# Fitting a minibinder to a greasy patch on a cell division inhibitor

An exposed patch rich in phenylalanine and isoleucine poses a chemical problem: its side chains offer no conventional hydrogen bonds to steer a partner into place. Such a site, spread over helix and loops, was the surface to be recognized on a cell division inhibitor from the Bacteroidota/Chlorobiota group. All structures and binding effects here were computed, not measured.

Target sequence: MINIKYKSGFYYLKSKQKLNTSLAKSWQFFSNPKNLFKITPKHMNFEILSDFNSMYEGLIIKYRVSPFPFTRVGWTTKITYVEKPFGFIDKQISGPFSFWEHEHKFEEKNKILWAYDVVKFKLPLGFIGRFFGGKIVKYQLKNIFEFRTKQLNKLFKK

Starting minibinder, 89 residues: NNPGSPESQADLQRKVSVVVDIMHEAMPDLKEGVKDMGDDDEPSPEVEALAAAAYDETYSRAHARYPDEKNKLEILVVMLMALKRVFNQ

Predicted structure:
């Protein structure tokens, strides 16, 4: 279930999803950003420019992506928190938002994984611009996370 | 469409210019409604309604002007580019 709320210039996206997998397998998948293309819509042409062996606090990851038609943007994030295998936080250093922070959390109960996403983001526009831009970005993020949910269900069936 | 071609880019910029004009026509009530808001203020339900109405008018007029667009995202990206021209070039 995906929910997006606006408050005081910030948008808050929350997602909760049940996967038929273990903490260990989920960590192996999500802690490798190269797996993100498997759960990102193909038309976004998601491309990772960084190389790394493991996820750790302070890791810088660079991407190129087309979040909308006719666009191509560079995006640099920093991993600001890691608690293997339970979660990590990435924060935008440079990219299309004035603020972006994405918390990933994983919790296993009875061989069922609960995957949570919390994204806090802000657009670099004034209130009218943030409202309009926010509706447009909200629509696309909902589409992206719905696709992500479907692909994760396929990858970690039932 | 080939989104990277010079022809596609010229067509895109033409659409953006049209939507900029639409936005200038759709926003006067909204601009009046927000003029006394501080940076930390939550919008009132009236301001939210004005913003939603301006958005819906802009989208509807853009879609009516370019009814052959097959993808809602193409109209939305034109609106986003127009928005950047209007408020934060």
């Amino acid at each position: 279930m995906i929910n997006i709320k606006y408050k005081s210039g910030f948008y808050y996206l929350k997602s909760k999803q049940k996967l038929n997998t273990s903490l260990a397998k989920s960590w192996q998948f999500f802690s490798n950003p190269k797996n993100l293309f498997k759960i990102t819509p193909k038309h976004m042409n998601f491309e990772i420019l960084s190389d790394f062996n493991s996820m750790y606090e302070g890791l810088i990851i660079k991407y190129r992506v087309s979040p909308f038609p006719f666009t191509r943007v560079g995006w640099t994030t920093k991993i600001t928190y890691v608690e293997k295998p339970f979660g990590f936080i990435d924060k935008q250093i440079s990219g299309p938002f004035s603020f972006w922070e994405h918390e990933h959390k994983f919790e296993e109960k009875n061989k069922i994984l609960w995957a949570y996403d919390v994204v806090k983001f802000k657009l670099p526009l004034g209130f009218i611009g943030r409202f309009f831009g926010g509706k447009i970005v909200k629509y696309q993020l909902k589409n992206i996370f719905e696709f992500r949910t479907k692909q994760l269900n396929k990858l970690f069936k039932k | 469409n080939n989104p990277g071609s010079p022809e596609s880019q010229a067509d895109l910029q033409r659409k953006v210019s049209v939507v900029v004009d639409i936005m200038h026509e759709a926003m006067p009530d909204l601009k009046e409604g927000v003029k006394d808001m501080g940076d930390d203020d939550e919008p009132s339900p009236e301001v939210e309604a004005l913003a939603a109405a301006a958005y819906d008018e802009t989208y509807s007029r853009a879609h009516a002007r370019y009814p052959d667009e097959k993808n809602k995202l193409e109209i939305l990206v034109v609106m986003l580019m127009a928005l950047k021209r209007v408020f934060n070039q």

Each candidate made one substitution in the working design, meaning the best binder so far, and was compared with it.

## 1. p.Leu76Ile

Leu76, in the binder's third helix, rested against target Ile136 and Tyr139. Per the model, isoleucine here probably impaired recognition. It kept those neighbors and reached target Phe68, but binder Pro43 and Val47 let go of target Phe127. Branching next to the backbone may have altered how the helix sat.

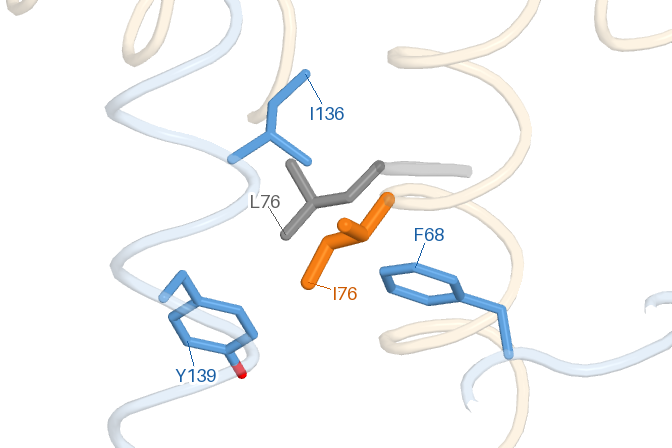
The p.Leu76Ile site, with the old side chain gray, the new one orange, and target Phe68, Ile136 and Tyr139 blue. Only one of the repeated predictions is pictured each time, with dashes for its possible hydrogen bonds; the discussion ignores those that don't recur across predictions.

## 2. p.Ala54Phe

Ala54, in the binder's second helix, touched target Phe132. The phenylalanine variant's predicted engagement with the target faded. The new ring still met Phe132, but binder Met27 lost both that residue and target Ile128, suggesting that the added bulk crowded out a neighbor.

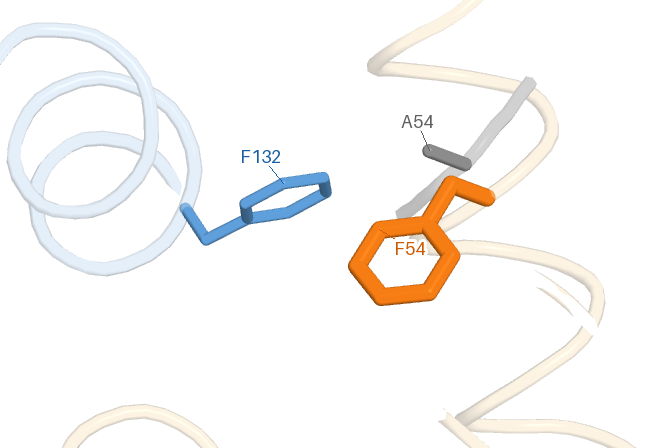
The p.Ala54Phe substitution beside target Phe132.

## 3. p.Leu83Arg

Binder Leu83, in helix 3, nestled among target Leu125, Gly129 and Phe132. Arginine pushed predicted binding downward. The variant could not be placed reliably, but burying a charge among these nonpolar groups would probably be costly.

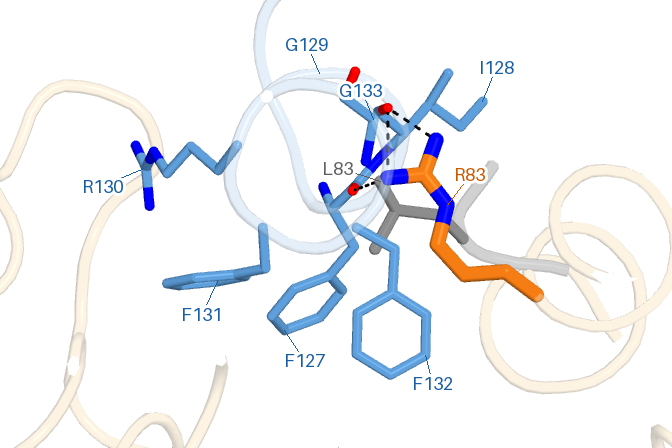
The p.Leu83Arg substitution with target residues Phe127 through Gly133.

## 4. p.Leu80Arg

One turn earlier, binder Leu80 leaned on target Phe68. Scoring p.Leu80Arg suggested far poorer binding. No trustworthy arrangement emerged. A plausible reason was that arginine had to shed water with no acidic partner to compensate.

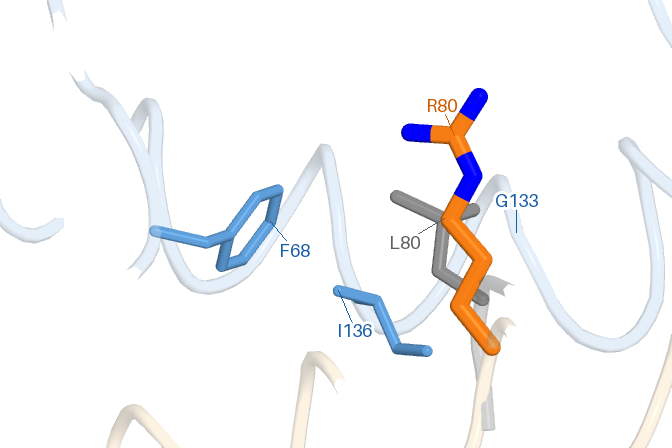
The p.Leu80Arg substitution with target Phe68, Gly133 and Ile136.

## 5. p.Tyr55Ala

Binder Tyr55, in helix 2, spanned target Phe132, Lys135 and Ile136. According to the model, trimming it to alanine probably weakened recognition. The resulting geometry was uncertain, though a methyl group presumably could not cover the surface that the ring had.

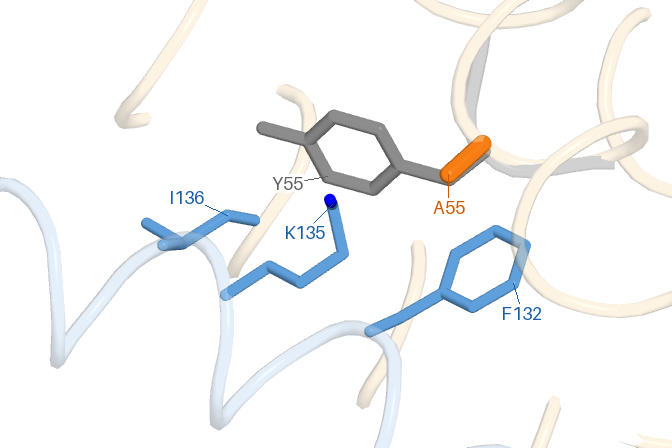
The p.Tyr55Ala variant laid onto the earlier pose, with target Phe132, Lys135 and Ile136.

## 6. p.Ala51Trp

Binder Ala51, also in helix 2, faced target Phe131. With tryptophan there, modelled engagement declined. The indole reached target Phe127, Ile128, Phe131 and Phe132, while binder Met27 and Leu30 lost hold of Ile128, and Met27 of Phe132 too. The new contacts apparently came at the expense of helix 1.

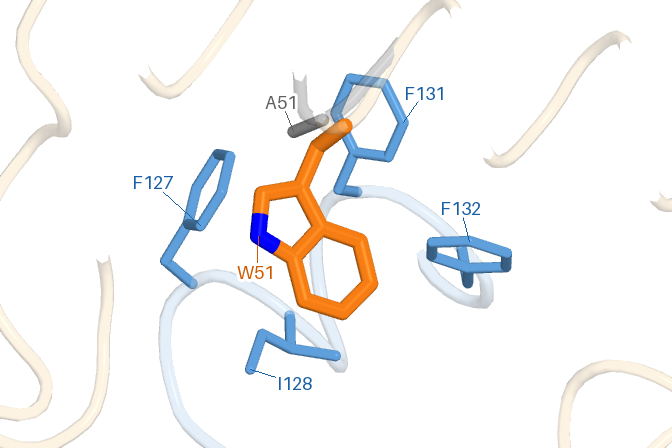
The p.Ala51Trp site with target Phe127, Ile128, Phe131 and Phe132, the old binder laid onto the new pose.

## 7. p.Val34Thr

Binder Val34, in helix 1, contacted target Phe127 and Ile128. Threonine pushed predicted binding upward and entered the working design. Similar in shape but more polar, it retained only Phe127. Elsewhere, binder Thr58 and Met79 reached target Phe132, and binder Pro43 traded target Phe127 for Tyr6. The benefit may have come from this redistribution.

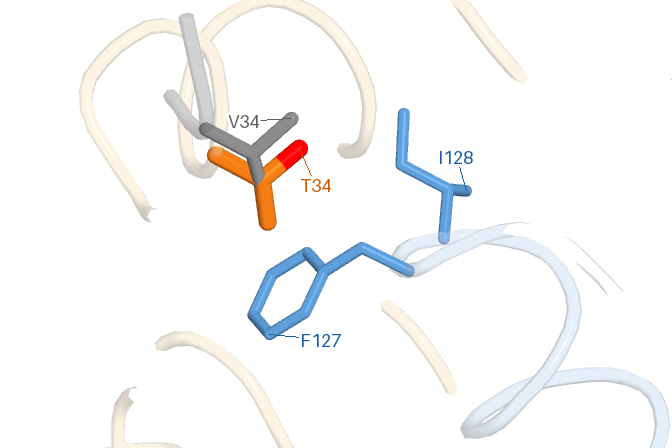
The p.Val34Thr substitution beside target Phe127 and Ile128.

## 8. p.Lys72Glu

Binder Lys72, in helix 3, lay against target Tyr139. Scoring this charge reversal suggested better binding, and it was carried forward. Glu72 had no lasting target contact, but the binder shifted: its Asp40 formed a salt bridge with target Lys122, and its Asp39 met target Gly126. The gain therefore seemed indirect, arising from the new seating.

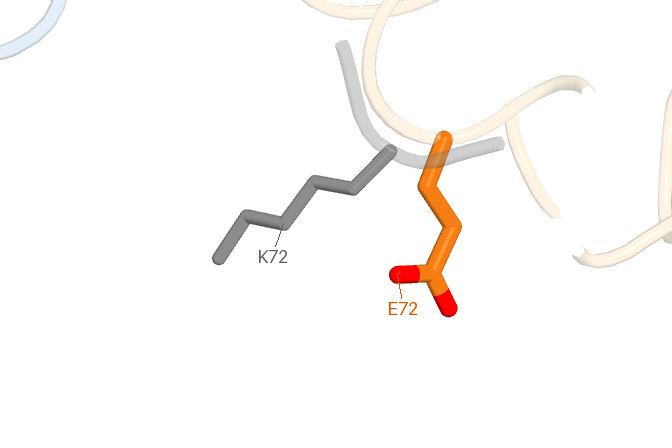
The p.Lys72Glu site, with the old binder laid onto the new pose.

## 9. p.Leu76Gln

In this working design, binder Leu76 touched target Ile136. Per the model, glutamine probably impaired recognition severely. It met target Tyr139 instead, the binder moved, and the backbone hydrogen bond from binder Asp41 to target Arg130 disappeared. Taken with the isoleucine result, this suggested that both leucine's shape and its nonpolar character mattered.

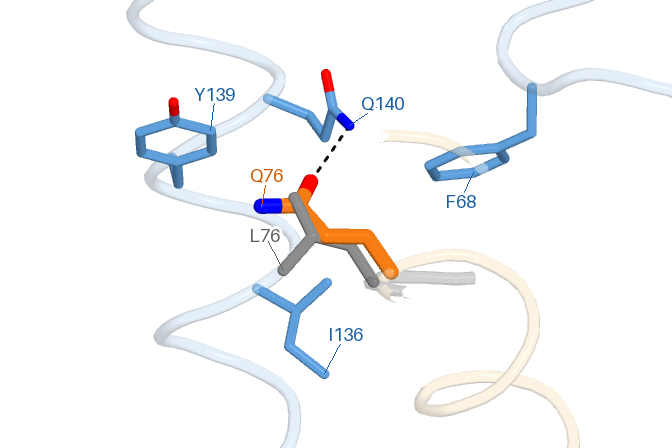
The p.Leu76Gln site with target Phe68, Ile136, Tyr139 and Gln140, the old binder laid onto the new pose.

## 10. p.Gln9Val

Binder Gln9, in helix 1, had no persistent partner on the target. The valine variant's predicted engagement faded sharply. Valine found no partner either, yet the pose changed and binder Thr34 lost target Ile128. Local contacts did not explain the result, although valine's modest helix propensity might have contributed.

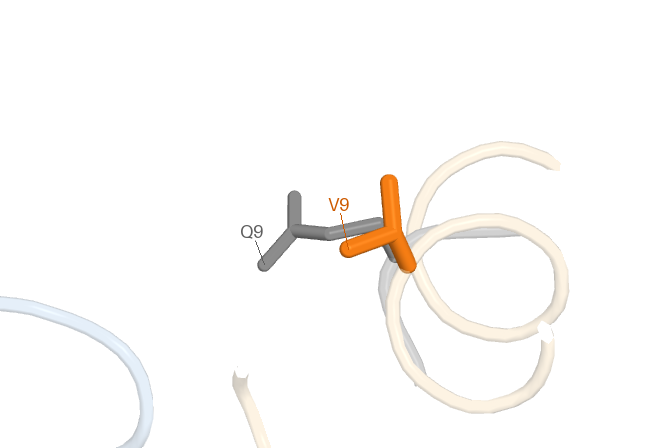
The p.Gln9Val site, with the old binder laid onto the new pose.

## 11. p.Met23Ala

Binder Met23 extended from helix 1 to target Phe132. Shortening it to alanine drove expected binding down. Ala23 fell short of the target, and binder Leu83 lost target Leu125 and Ile128. Methionine probably both covered the ring and supported nearby packing.

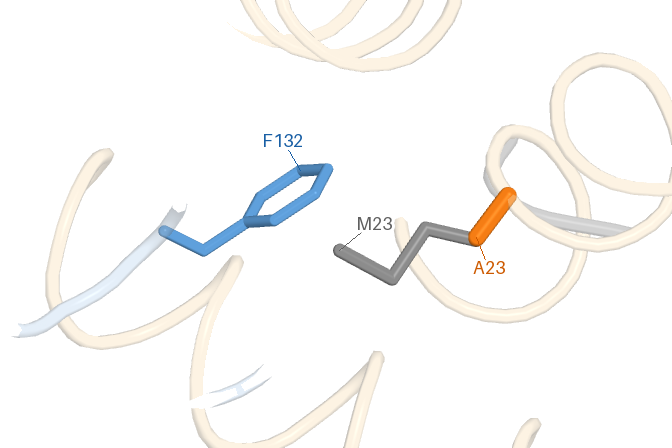
The p.Met23Ala substitution beside target Phe132.

## 12. p.Leu73Val

Binder Leu73, in helix 3, sat against target Phe68. Scoring p.Leu73Val suggested much poorer binding. Valine touched target Pro69 instead, while binder Pro3 lost that proline. Shorter reach and a poorer fit to the helix may both have counted.

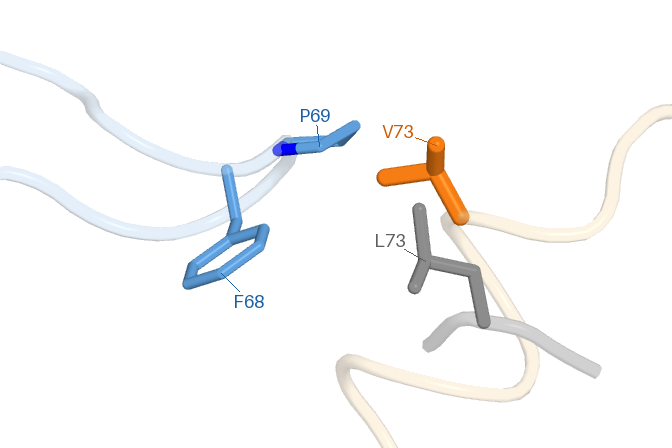
The p.Leu73Val substitution with target Phe68 and Pro69.

## 13. p.Lys70Leu

Lys70, in the binder loop before helix 3, made no sustained target contact. Per the model, leucine probably enhanced recognition, and it joined the working design. It settled against the target's Phe70, while binder Leu73 moved from target Phe68 to Pro69, which binder Glu74 also reached. Replacing a charge with a hydrocarbon side chain likely extended the nonpolar interface.

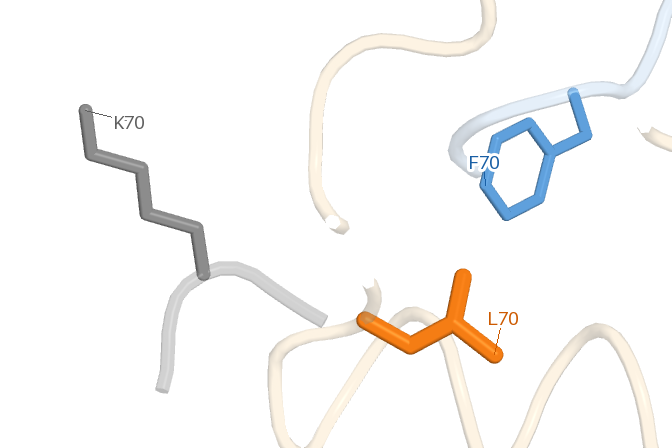
The p.Lys70Leu site with target Phe70, the old binder laid onto the new pose.

## 14. p.Glu72Lys

This substitution restored the original lysine in place of binder Glu72, which had no regular target partner. Predicted engagement remained about steady, so glutamate stayed. Lysine did not recover its earlier contact with target Tyr139. The benefit in candidate 8 thus probably depended on context rather than on a need for negative charge.

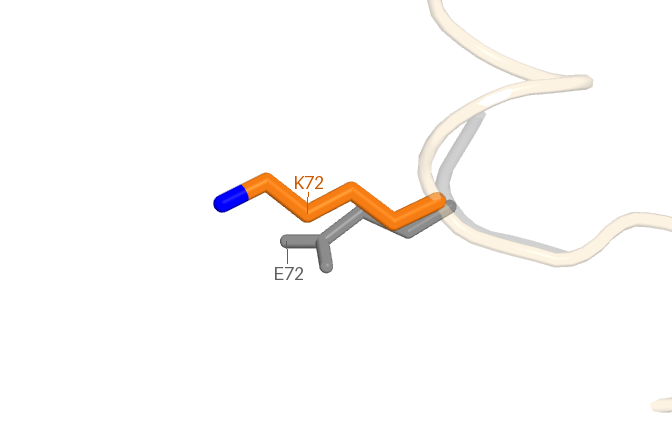
Close-up of the p.Glu72Lys substitution.

## 15. p.Pro43Gln

Pro43 followed a run of acidic binder loop residues and touched target Phe127. Glutamine pushed predicted binding steeply downward. It still met Phe127, but binder Glu42 lost its hydrogen bond to target Tyr6, and binder Asp40 left target Ser8. Proline's constrained backbone had probably held these neighbors in position.

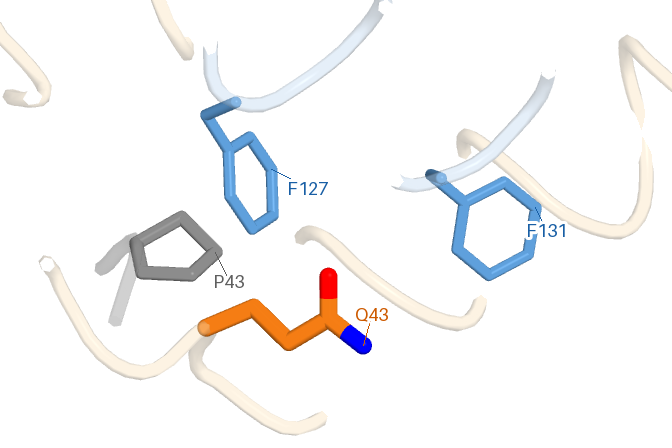
The p.Pro43Gln substitution with target Phe127 and Phe131.

## 16. p.Tyr55Met

By now, binder Tyr55 lay against target Phe131 and Phe132. Scoring the methionine variant suggested far poorer binding, and its placement was unresolved. Since alanine had also fared worse, the position seemed to call for a broad, rigid ring, which a flexible nonpolar chain could not mimic.

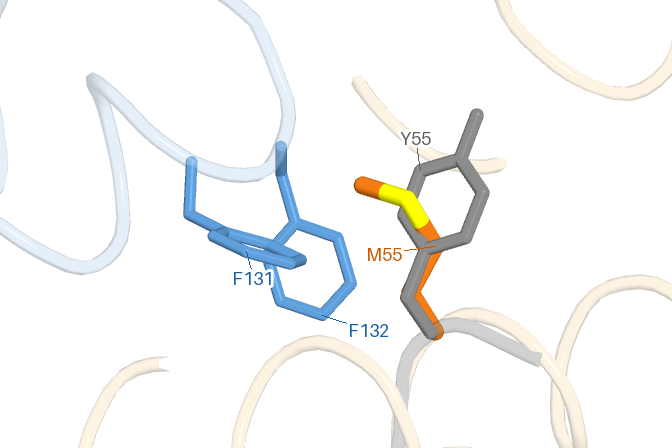
The p.Tyr55Met variant laid onto the earlier pose, with target Phe131 and Phe132.

## 17. p.Pro43Ser

Binder Pro43, still against target Phe127, was exchanged for small, polar serine. In the model, this probably impaired recognition. Serine kept Phe127 and binder Glu48 joined it, but binder Asp40 and Glu42 lost their packing against target Ser8 and Tyr6, respectively. As with glutamine, a looser loop was the likely cause.

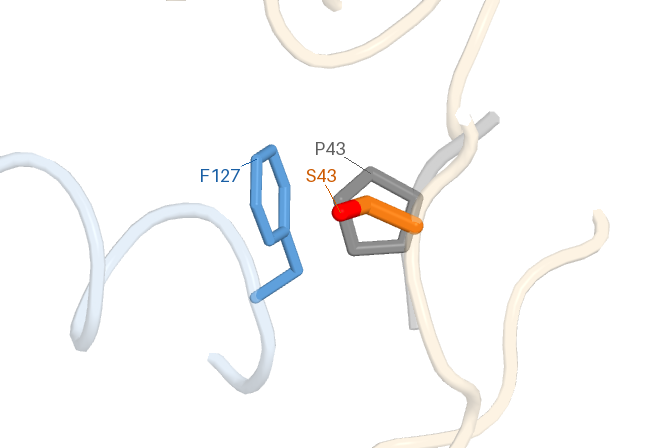
The p.Pro43Ser substitution beside target Phe127.

## What the target wanted from a binder

The best design was candidate 13, combining p.Val34Thr, p.Lys72Glu and p.Lys70Leu. It ranked far above the start, and its interface was predicted with confidence.

Final sequence: NNPGSPESQADLQRKVSVVVDIMHEAMPDLKEGTKDMGDDDEPSPEVEALAAAAYDETYSRAHARYPDELNELEILVVMLMALKRVFNQ

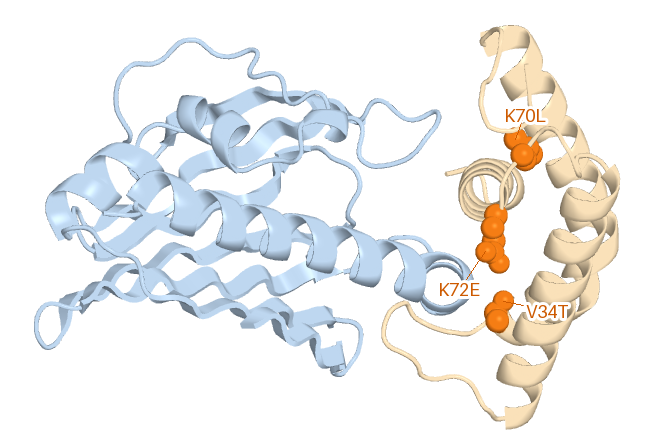
The final complex, with the target pale blue, the binder pale orange, and side chains that differ from the start as orange spheres.

The predictions favored a closely fitted nonpolar face. Binder Met23, Tyr55, Leu80 and Leu83 gathered around target Phe132, and binder Leu76 covered target Ile136. Binder Leu70 and Leu73 extended that face to target Phe70 and Pro69. The preferred side chains were long and nonpolar at binder position 23, aromatic at 55, and leucine at 70, 73, 76, 80 and 83. Alanine suited 51 and 54 better than the large rings tried.

At the rim, the predictions favored threonine at binder position 34 and proline at 43. The acidic residues before that proline supplied polar anchors: Asp40 paired with target Lys122, Glu42 bonded to target Tyr6, and Asp39 and Asp41 made backbone hydrogen bonds to target Arg130. In this final setting, binder position 72 tolerated either charge.

The predictions argued against charged or polar groups in place of the central leucines, against trimming Met23 or Tyr55, and against loosening the loop. They also disfavored branching next to the backbone at binder positions 9, 73 and 76, and bulk that gained contacts by displacing its neighbors.